# Evolving a Minibinder Around a Histidine on an HPt Domain

The most distinctive residue of this site is a histidine, set on a helix beside lysines, serines and a broad greasy surface. HPt domains typically pass phosphoryl groups through such a histidine. The target here is an HPt domain-containing protein from an unclassified member of the Bacteroidota, and the sequence may be one domain of it. The binder is a 71-residue minibinder that meets the target with two helices. All the structures, and every gain or loss in binding, were computed; none was measured.

Target sequence: METETKHINLSYLSQISGGSKDFELEMMQMFIDQIPDAITNLGIAVDSKDWDRVRAISHKAKSSVGIFGMNEIKDNLFFIEKNAKELSNLDEIKTVFDKTKKLIDEAMEELKNQINS

Starting binder sequence: DDEDDRDEMIEFILDLARRIFKRRLARAKGDDDKRRKVVRSYYRILRRLAPFAGDGAKDRVLEAIREARRQ

Folding the sequences together gives this model.
Amino acid sequence: METETKHINLSYLSQISGGSKDFELEMMQMFIDQIPDAITNLGIAVDSKDWDRVRAISHKAKSSVGIFGMNEIKDNLFFIEKNAKELSNLDEIKTVFDKTKKLIDEAMEELKNQINS
Amino acid sequence: DDEDDRDEMIEFILDLARRIFKRRLARAKGDDDKRRKVVRSYYRILRRLAPFAGDGAKDRVLEAIREARRQ
């Protein structure tokens, strides 16, 4: 069965769940419910140049997207986290955040499709 | 890097799994068979997480297992 997706990879979630589809669906739904607030708060922190808060939020978001194999999004969040911590490339953080928000929106649609299929 | 990221991902999964567990327990109120199934399902997931936990997350996984047993 080919359920390939552009931004997500569900193999890790399947390993942890032991094949329990009900648990996997609930994990996906909880992510969908929580990630918009996290991304909104990250955007506010970026816009207000609160780099300590940018570091903290991007660090936590990196862990949550990792569960769903969102490797490109994870790499972008790592870039944001690292540069906010080091106070380097600060003008690029907004650009990478804007790109990452779009990627997260697309990944969320992929998750919703998995839940509704 | 990798070990810190893994342990933090495990803790996030534990938080999500606990919320799912609590929600399912609430839906099973008054139904002992359903409640036992919910506890067993949660316990199995926690046991599957344990091999992936490094030293930083292992105590958290064990604590969650003990909490599940008290239910």
């Amino acid at each position: 069965m080919e359920t390939e997706t552009k931004h997500i990879n569900l193999s890790y979630l399947s390993q942890i769940s032991g094949g329990s589809k009900d648990f996997e669906l609930e994990m996906m739904q909880m992510f969908i419910d929580q990630i918009p607030d996290a991304i909104t708060n990250l955007g506010i922190a970026v816009d207000s140049k609160d780099w300590d808060r940018v570091r903290a939020i991007s660090h936590k978001a990196k862990s949550s997207v990792g569960i769903f194999g969102m490797n490109e999004i994870k790499d972008n969040l790592f870039f944001i986290e690292k540069n906010a911590k080091e106070l380097s490339n600060l003008d690029e953080i907004k650009t990478v955040f804007d790109k990452t928000k779009k990627l997260i929106d697309e990944a969320m649609e992929e998750l919703k499709n998995q839940i509704n299929s | 890097d990798d070990e810190d990221d893994r342990d933090e991902m495990i803790e996030f999964i534990l938080d999500l799994a606990r919320r799912i567990f609590k929600r399912r327990l609430a839906r099973a109120k008054g139904d002992d068979d359903k409640r036992r199934k919910v506890v067993r399902s949660y316990y199995r997931i926690l046991r599957r997480l344990a091999p992936f936990a490094g030293d930083g997350a292992k105590d958290r996984v064990l604590e969650a297992i003990r909490e599940a047993r008290r239910q």

In the starting model, the binder's Glu8 hydrogen-bonded to the target's His59. Further along helix 1, Met9, Phe12, Ile13, Leu16, Ala17 and Ile20 covered target residues from Tyr12 and Ile67 to Phe23, Met27 and Met30. Arg24 paired with the target's Glu26. From helix 2, Ile45, Arg48 and Leu49 reached the target's Phe23, Ile16 and Gly18. Each variant below was compared with the baseline, the best design up to that point.

## His59, Lys74 and the Phe23 surface

With Glu8Pro, Ala17Lys and Ile20Gly, all on helix 1, the binder was predicted to hold the target less firmly, and the baseline was kept. Glu8 had bonded to the target's His59, Ala17 had touched Phe23, and Ile20 had covered Phe23, Glu26, Met27 and Met30. None of the replacements could be placed reliably in the model. One plausible factor is that glycine has no side chain with which to cover that greasy surface, but the three mutations were not separated.

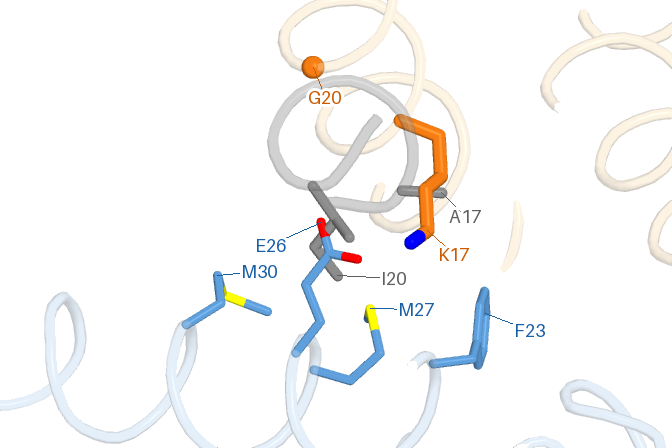
Close-up of Ala17Lys and Ile20Gly near the target's Phe23, Glu26, Met27 and Met30, with the old side chains in gray, the new ones in orange and the target's residues in blue. Here and below, any dashes link polar atoms that lie close in one sampled model; a bond that most other predictions lack is treated as absent in the text.

What Arg24Ser and Ile45Glu produced, where the target was concerned, was weaker predicted binding, so the baseline stood. Arg24, on helix 1, had hydrogen-bonded to the backbone of the target's Asp22 and formed a salt bridge with Glu26. Ile45, on helix 2, had rested against Phe23. The positions of the new side chains were uncertain. Serine carries no charge to offer Glu26, and glutamate is a poor match for a greasy ring, so either change may have contributed.

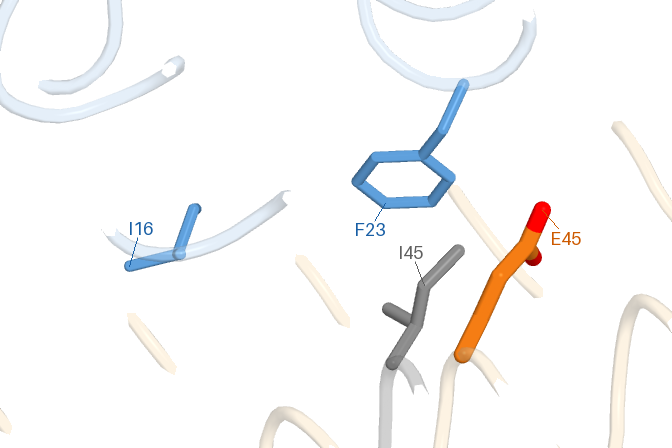
Close-up of Ile45Glu near the target's Ile16 and Phe23.

The Glu8Asp and Met9Glu variant, modelled in complex with the target, was seemingly a stronger binder, and it became the new baseline. Both positions lie near the start of helix 1. Asp8 kept the hydrogen bond to the target's His59. Met9 had touched Tyr12, Gly66 and Ile67; Glu9 instead met Ser63 and Gly66 and formed a salt bridge with Lys74. That new pairing of opposite charges may explain the gain, although the two mutations came together.

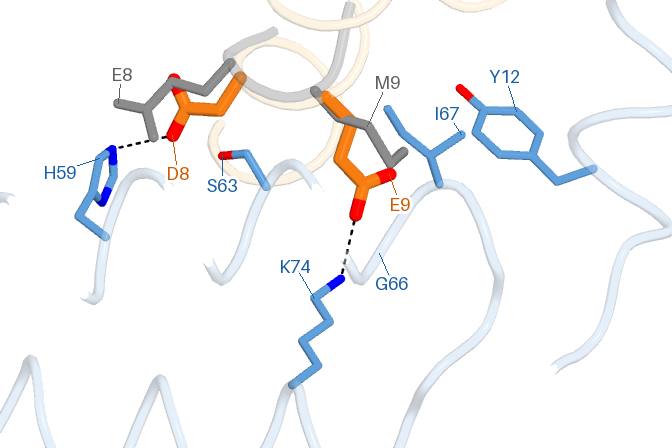
Close-up of Met9Glu and Glu8Asp near the target's Tyr12, His59, Ser63, Gly66, Ile67 and Lys74.

Against the baseline, Glu9Leu, Ile20Gln and Leu49Ala likely lost on binding, and by a wide margin; the design was not carried forward. Glu9 had held the target's Lys74, Ile20 had covered the surface from Phe23 to Met30, and Leu49, on helix 2, had touched Ile16. The model gave no dependable position for any replacement. Leucine cannot form a salt bridge with Lys74, which may be part of the reason, but the share of each mutation is unknown.

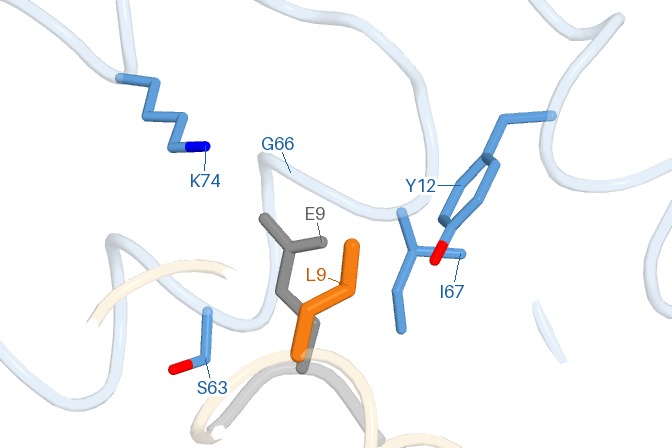
Close-up of Glu9Leu near the target's Tyr12, Ser63, Gly66, Ile67 and Lys74.

The outcome of Glu9Arg and Arg23Glu, both on helix 1, was a predicted loss of binding to the target, and the baseline remained. Arg9 touched the target's Tyr12, Gly66 and Ile67, but it brought a positive charge close to Lys74, where Glu9 had made a salt bridge. Arg23 had paired with Glu26; Glu23 made no lasting contact. On helix 2, Phe52 gained Ile16 while Arg48 lost Ser17. The simplest inference is that favorable charge pairs were given up at both mutated positions.

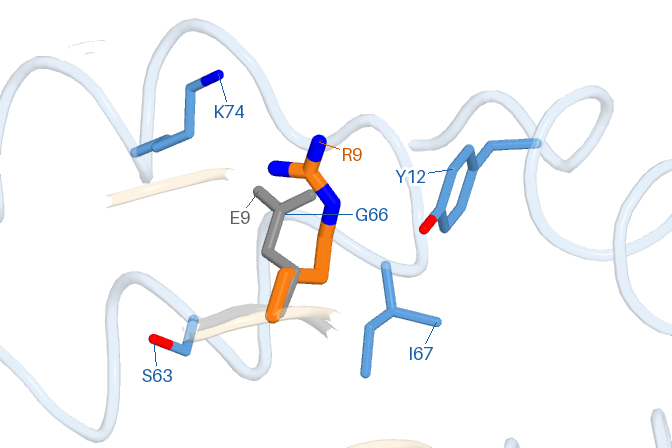
Close-up of Glu9Arg near the target's Tyr12, Ser63, Gly66, Ile67 and Lys74.

## The Ile16–Gly18 stretch and helix 2

With Asp5Ser and Arg48Ser, the binder was expected to hold the target less firmly, and the mutations were dropped. Asp5, near the start of helix 1, had formed a salt bridge with the target's Lys62; Ser5 only grazed Lys74. Arg48, on helix 2, had lain against Ile16, Ser17 and Gly18, whereas Ser48 made only slight contact with Gln15, Ile16 and Gly18. A few new contacts formed nearby, including Glu9 with Ile67 and Phe52 with Gln15. Serine is small and uncharged, so it probably replaced neither side chain well.

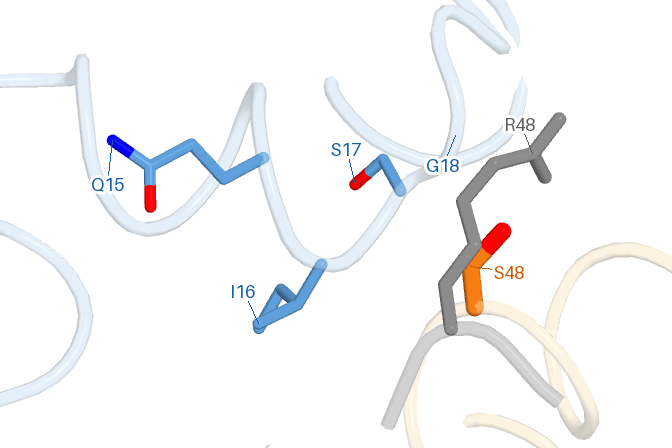
Close-up of Arg48Ser near the target's Gln15, Ile16, Ser17 and Gly18.

What Ala17Val, Arg48Lys and Leu49Phe produced, where the target was concerned, was much weaker predicted binding, and the baseline was retained. Val17 still touched the target's Phe23, and Phe49 still touched Ile16. Lys48 made only light contact with Ile16 and Gly18 and lost Ser17, while the binder's Phe52 lost the target's Tyr12. Lysine kept the positive charge of arginine, so charge alone was apparently not enough. These modest changes do not fully account for so large a drop.

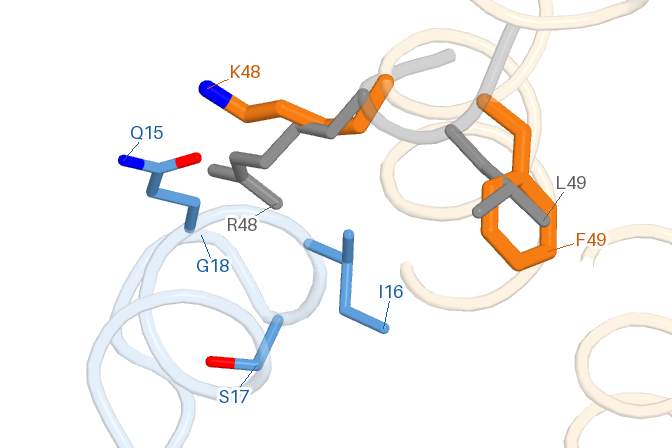
Close-up of Arg48Lys and Leu49Phe near the target's Gln15, Ile16, Ser17 and Gly18.

The Ile45Val and Arg48Asp variant, modelled in complex with the target, was seemingly a far weaker binder, and it was set aside. Ile45 had sat against the target's Phe23, and Arg48 against Ile16, Ser17 and Gly18. Neither new side chain settled into a position that could be trusted. Aspartate is shorter than arginine and opposite in charge, so it may have been unable to take over that contact; the effect of the milder change to valine cannot be told apart.

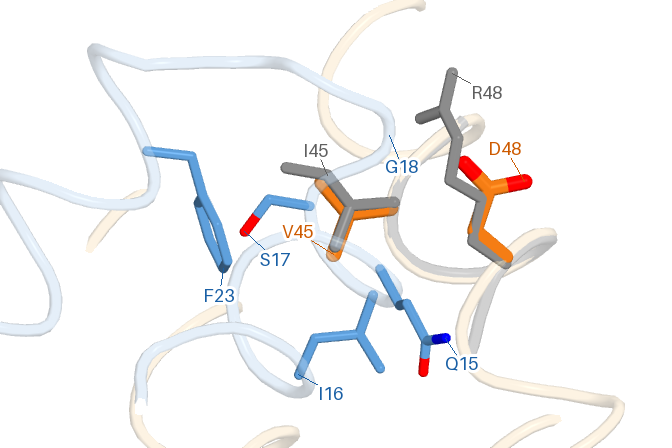
Close-up of Arg48Asp and Ile45Val near the target's Gln15, Ile16, Ser17, Gly18 and Phe23.

Against the baseline, Ala17Val likely won on binding, by a wide margin, and this single mutation on helix 1 was carried forward. Both alanine and valine touched the target's Phe23. Elsewhere, Asp8 gained a packing contact with His59, Phe12 gained Ser63 and Phe52 gained Ile16, while Glu9 lost Ser63, Phe12 lost Ile67 and Ile13 lost Met27. This mixed exchange does not explain the size of the gain. The result does suggest that Val17 was not what hurt the earlier variant that paired it with Arg48Lys and Leu49Phe.

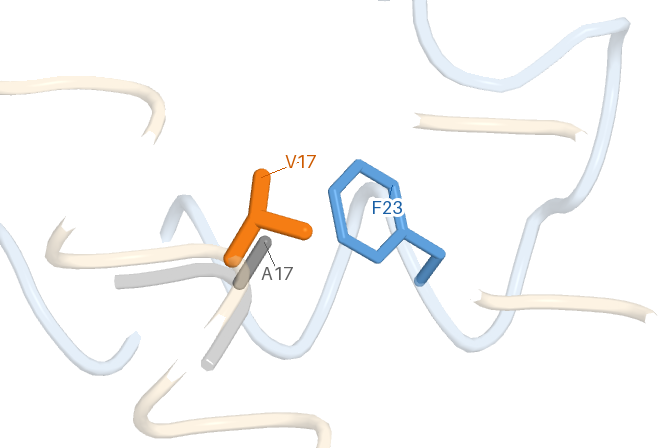
Close-up of Ala17Val near the target's Phe23.

The outcome of Ile10Val and Arg48Ile was a large predicted loss of binding to the target, so the baseline did not change. Ile10, on helix 1, had made only slight contact with the target's Tyr12, and Val10 made none that lasted. Ile48 kept Ile16 but lost Ser17 and Gly18. The binder's Leu49 and Phe52 also lost Ile16, though Ile13 gained it. Isoleucine has neither the charge nor the polar end of arginine, which may make it a poor substitute at position 48.

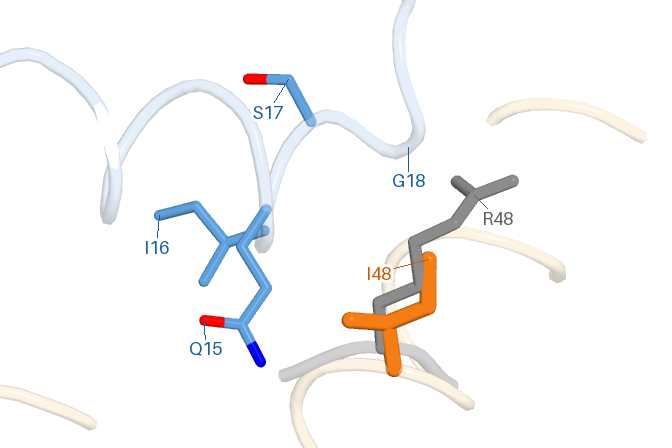
Close-up of Arg48Ile near the target's Gln15, Ile16, Ser17 and Gly18.

With Arg24Gln and Arg48Ile, the binder was predicted to hold the target far less firmly, and it was not adopted. Gln24 exchanged the salt bridge with the target's Glu26 for a hydrogen bond. Ile48 again touched Ile16 alone. Phe52 lost Tyr12 and Ile16 on the target, whereas Arg44 gained a hydrogen bond to the backbone of Gly18. Losing positive charge at both positions may have mattered, but the two effects could not be separated.

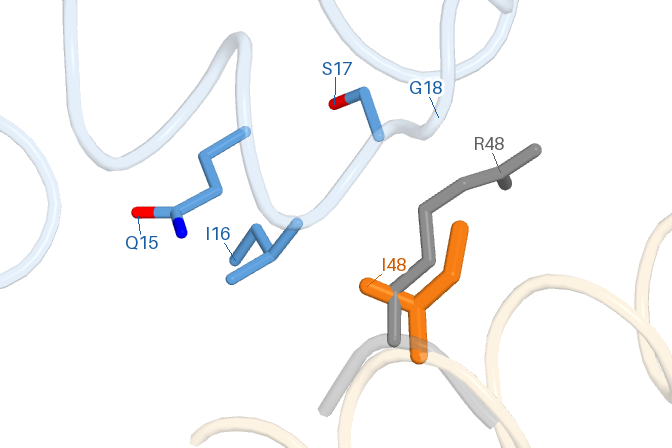
Close-up of Arg48Ile, in the variant with Arg24Gln, near the target's Gln15, Ile16, Ser17 and Gly18.

## Ser63, Ser64 and the Met27–Met30 surface

What Phe12Tyr and Ser41Phe produced, where the target was concerned, was tighter predicted binding, and the pair entered the baseline. On helix 1, the binder's new Tyr12 kept the contacts of Phe12 with the target's Ser63 and Ser64. On helix 2, Ser41 had made no lasting contact, while Phe41 reached Ser20 and Phe23. Ile45 gained Ile16 and Ser17, and Arg48 lost Ser17. An added aromatic side chain beside Phe23 is a plausible source of the gain, though neither mutation was tested alone.

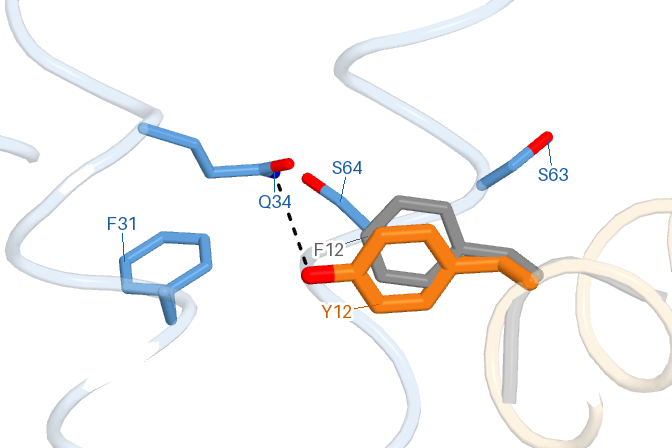
Close-up of Phe12Tyr near the target's Phe31, Gln34, Ser63 and Ser64.

The Asp5Glu and Leu16His variant, modelled in complex with the target, was seemingly a weaker binder, and the baseline was left alone. Glu5 kept the salt bridge with the target's Lys62 but came close to Glu81, which has the same charge. His16, on helix 1, still touched Met27 and Met30, and it added contact and a hydrogen bond with Gln34. Histidine is more polar than leucine, so it may suit the two methionines less well despite that extra bond.

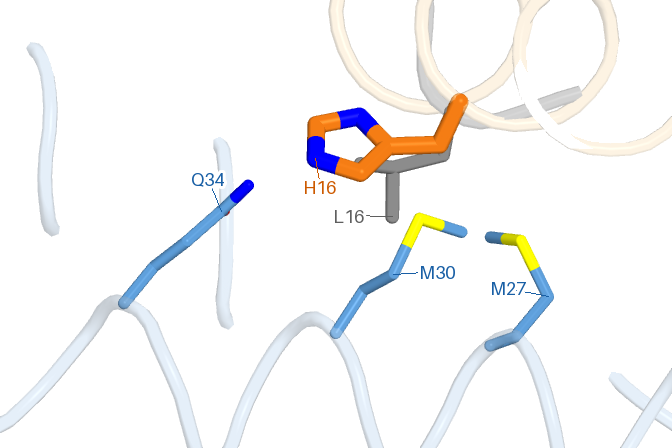
Close-up of Leu16His near the target's Met27, Met30 and Gln34.

Against the baseline, Ile20Ala likely lost on binding, and isoleucine was kept. This was a single mutation on helix 1, so the predicted loss belongs to it. Ile20 had covered the target's Phe23, Glu26, Met27 and Met30; Ala20 made only faint contact with the first three and lost Met30. Ile13 gained Ile16, and Arg24 gained a salt bridge with Asp22, evidently without making up the difference. The likely reason is size: alanine covers less of the greasy surface.

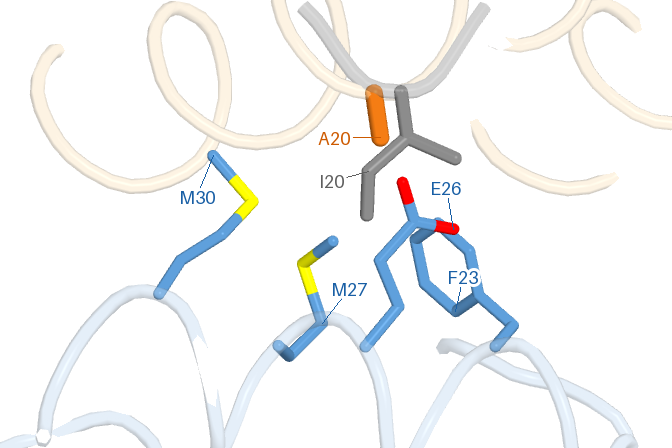
Close-up of Ile20Ala near the target's Phe23, Glu26, Met27 and Met30.

## The Tyr12–Ile16 face

The outcome of Arg19Glu, Phe41Trp and Phe52Gln was a predicted loss of binding to the target, and none of the three was retained. Glu19, on helix 1, still touched the target's Met30. On helix 2, Trp41 kept Phe23 but lost Ser20. Gln52 gained a hydrogen bond to the target's Tyr12 but lost the contacts of Phe52 with Gln15 and Ile16. Arg23 also lost its salt bridge with Glu26. The narrower contact at position 52 may have contributed, but the mutations were not separated.

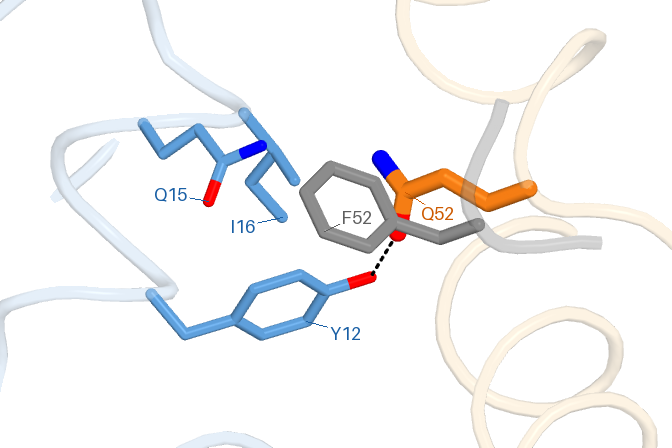
Close-up of Phe52Gln near the target's Tyr12, Gln15 and Ile16.

With Val17Ala, Arg19Ile and Phe52Arg, the binder was predicted to hold the target more firmly, and this variant became the new baseline. Ala17 kept the target's Phe23 but lost Met27, and Ile19 kept Met30. Arg52 held on to Tyr12 and Ile16 and added a hydrogen bond to Gln15. Glu9 gained Ser63 and Ile67, while Arg23 lost Glu26 and Arg48 lost Gly18. Arg52 combined greasy and polar contact, which may have helped, but the gain belongs to the three mutations together.

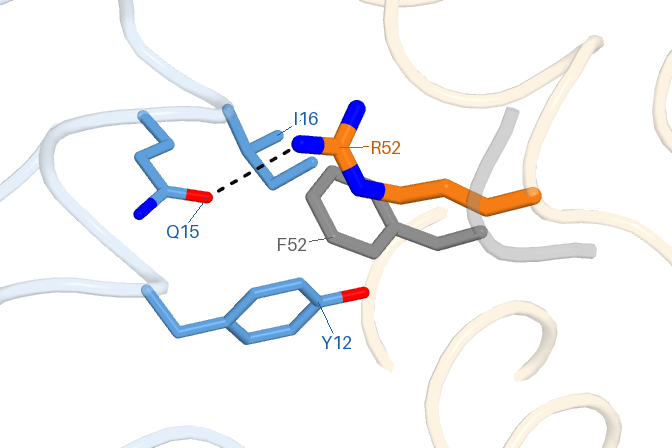
Close-up of Phe52Arg near the target's Tyr12, Gln15 and Ile16.

## Lys62, Lys74 and the outer positions

What Asp5Glu and Gln71Asn produced, where the target was concerned, was essentially unaltered predicted binding, and the baseline was kept. Asp5 had formed a salt bridge with the target's Lys62 while touching Lys74; Glu5 formed its salt bridge with Lys74 instead. Position 71, in the loop at the end of the chain, made no lasting contact before or after. One acid replaced another and one lysine partner replaced another, which may be why little changed.

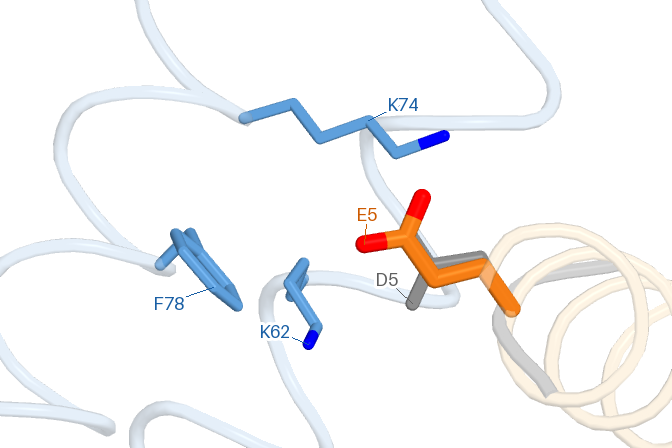
Close-up of Asp5Glu near the target's Lys62, Lys74 and Phe78.

The Lys22Gln and Tyr42His variant, modelled in complex with the target, was seemingly about the same as a binder, and the baseline was again retained. Position 22 lies on helix 1 and position 42 on helix 2, and neither made lasting contact with the target with either side chain. Arg48 regained Gly18. The likely reason for the small effect is simply that both mutations fell outside the interface.

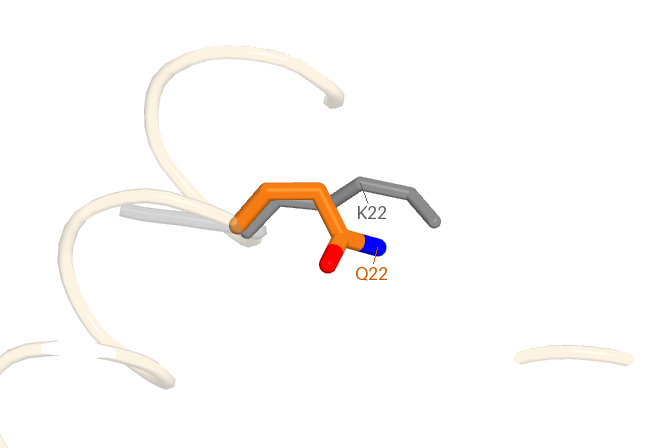
Close-up of Lys22Gln on helix 1, with no target residue close enough to be drawn.

The best design overall was the variant that brought in Val17Ala, Arg19Ile and Phe52Arg. It differed from the start by Glu8Asp, Met9Glu, Phe12Tyr, Arg19Ile, Ser41Phe and Phe52Arg, and its predicted binding was far stronger.

Final binder sequence: DDEDDRDDEIEYILDLARIIFKRRLARAKGDDDKRRKVVRFYYRILRRLAPRAGDGAKDRVLEAIREARRQ

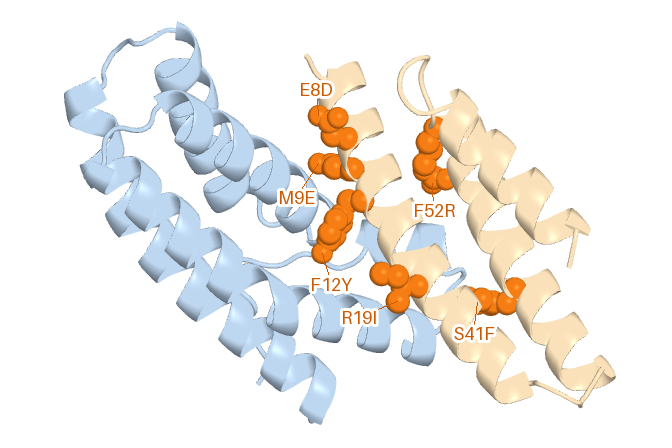
The whole final complex, with the target in pale blue, the binder in pale orange and the side chains that differ from the start as orange spheres.

## What this target wants from a binder

The predictions favor acids at the start of helix 1. Asp8 can hydrogen-bond to the target's His59, Glu9 can pair with Lys74, and an acid at position 5 can pair with Lys62 or Lys74. Leucine and arginine at position 9 both appeared in weaker variants, and arginine placed like charge near Lys74.

Further along helix 1, the Phe23, Met27 and Met30 surface calls for greasy side chains. The clearest evidence is at position 20, where shortening isoleucine to alanine was unfavorable by itself. Leu16 is best kept, though histidine was tested only alongside another mutation. Position 17 accepts small greasy residues: valine helped greatly when tested alone, yet alanine returned in the best design, so the choice seems to depend on its surroundings. Arg24 is worth keeping for its charge pairing with Glu26, with the caution that its replacements never stood alone.

On helix 2, Arg48 looks important beside Ile16 and Gly18. Serine, lysine, aspartate and isoleucine all appeared there in weaker variants, but always with other mutations. Ile45 and Leu49 are sensibly left greasy, on similarly shared evidence. An aromatic residue at 41 can reach Phe23, and arginine at 52 can touch Tyr12 and Ile16 while bonding to Gln15.

The predictions advise against positive charge near Lys74, lost side-chain bulk at position 20, and casual replacement of Arg48. Positions without target contact, such as 22, 42 and 71, offered little to gain in the changes tried.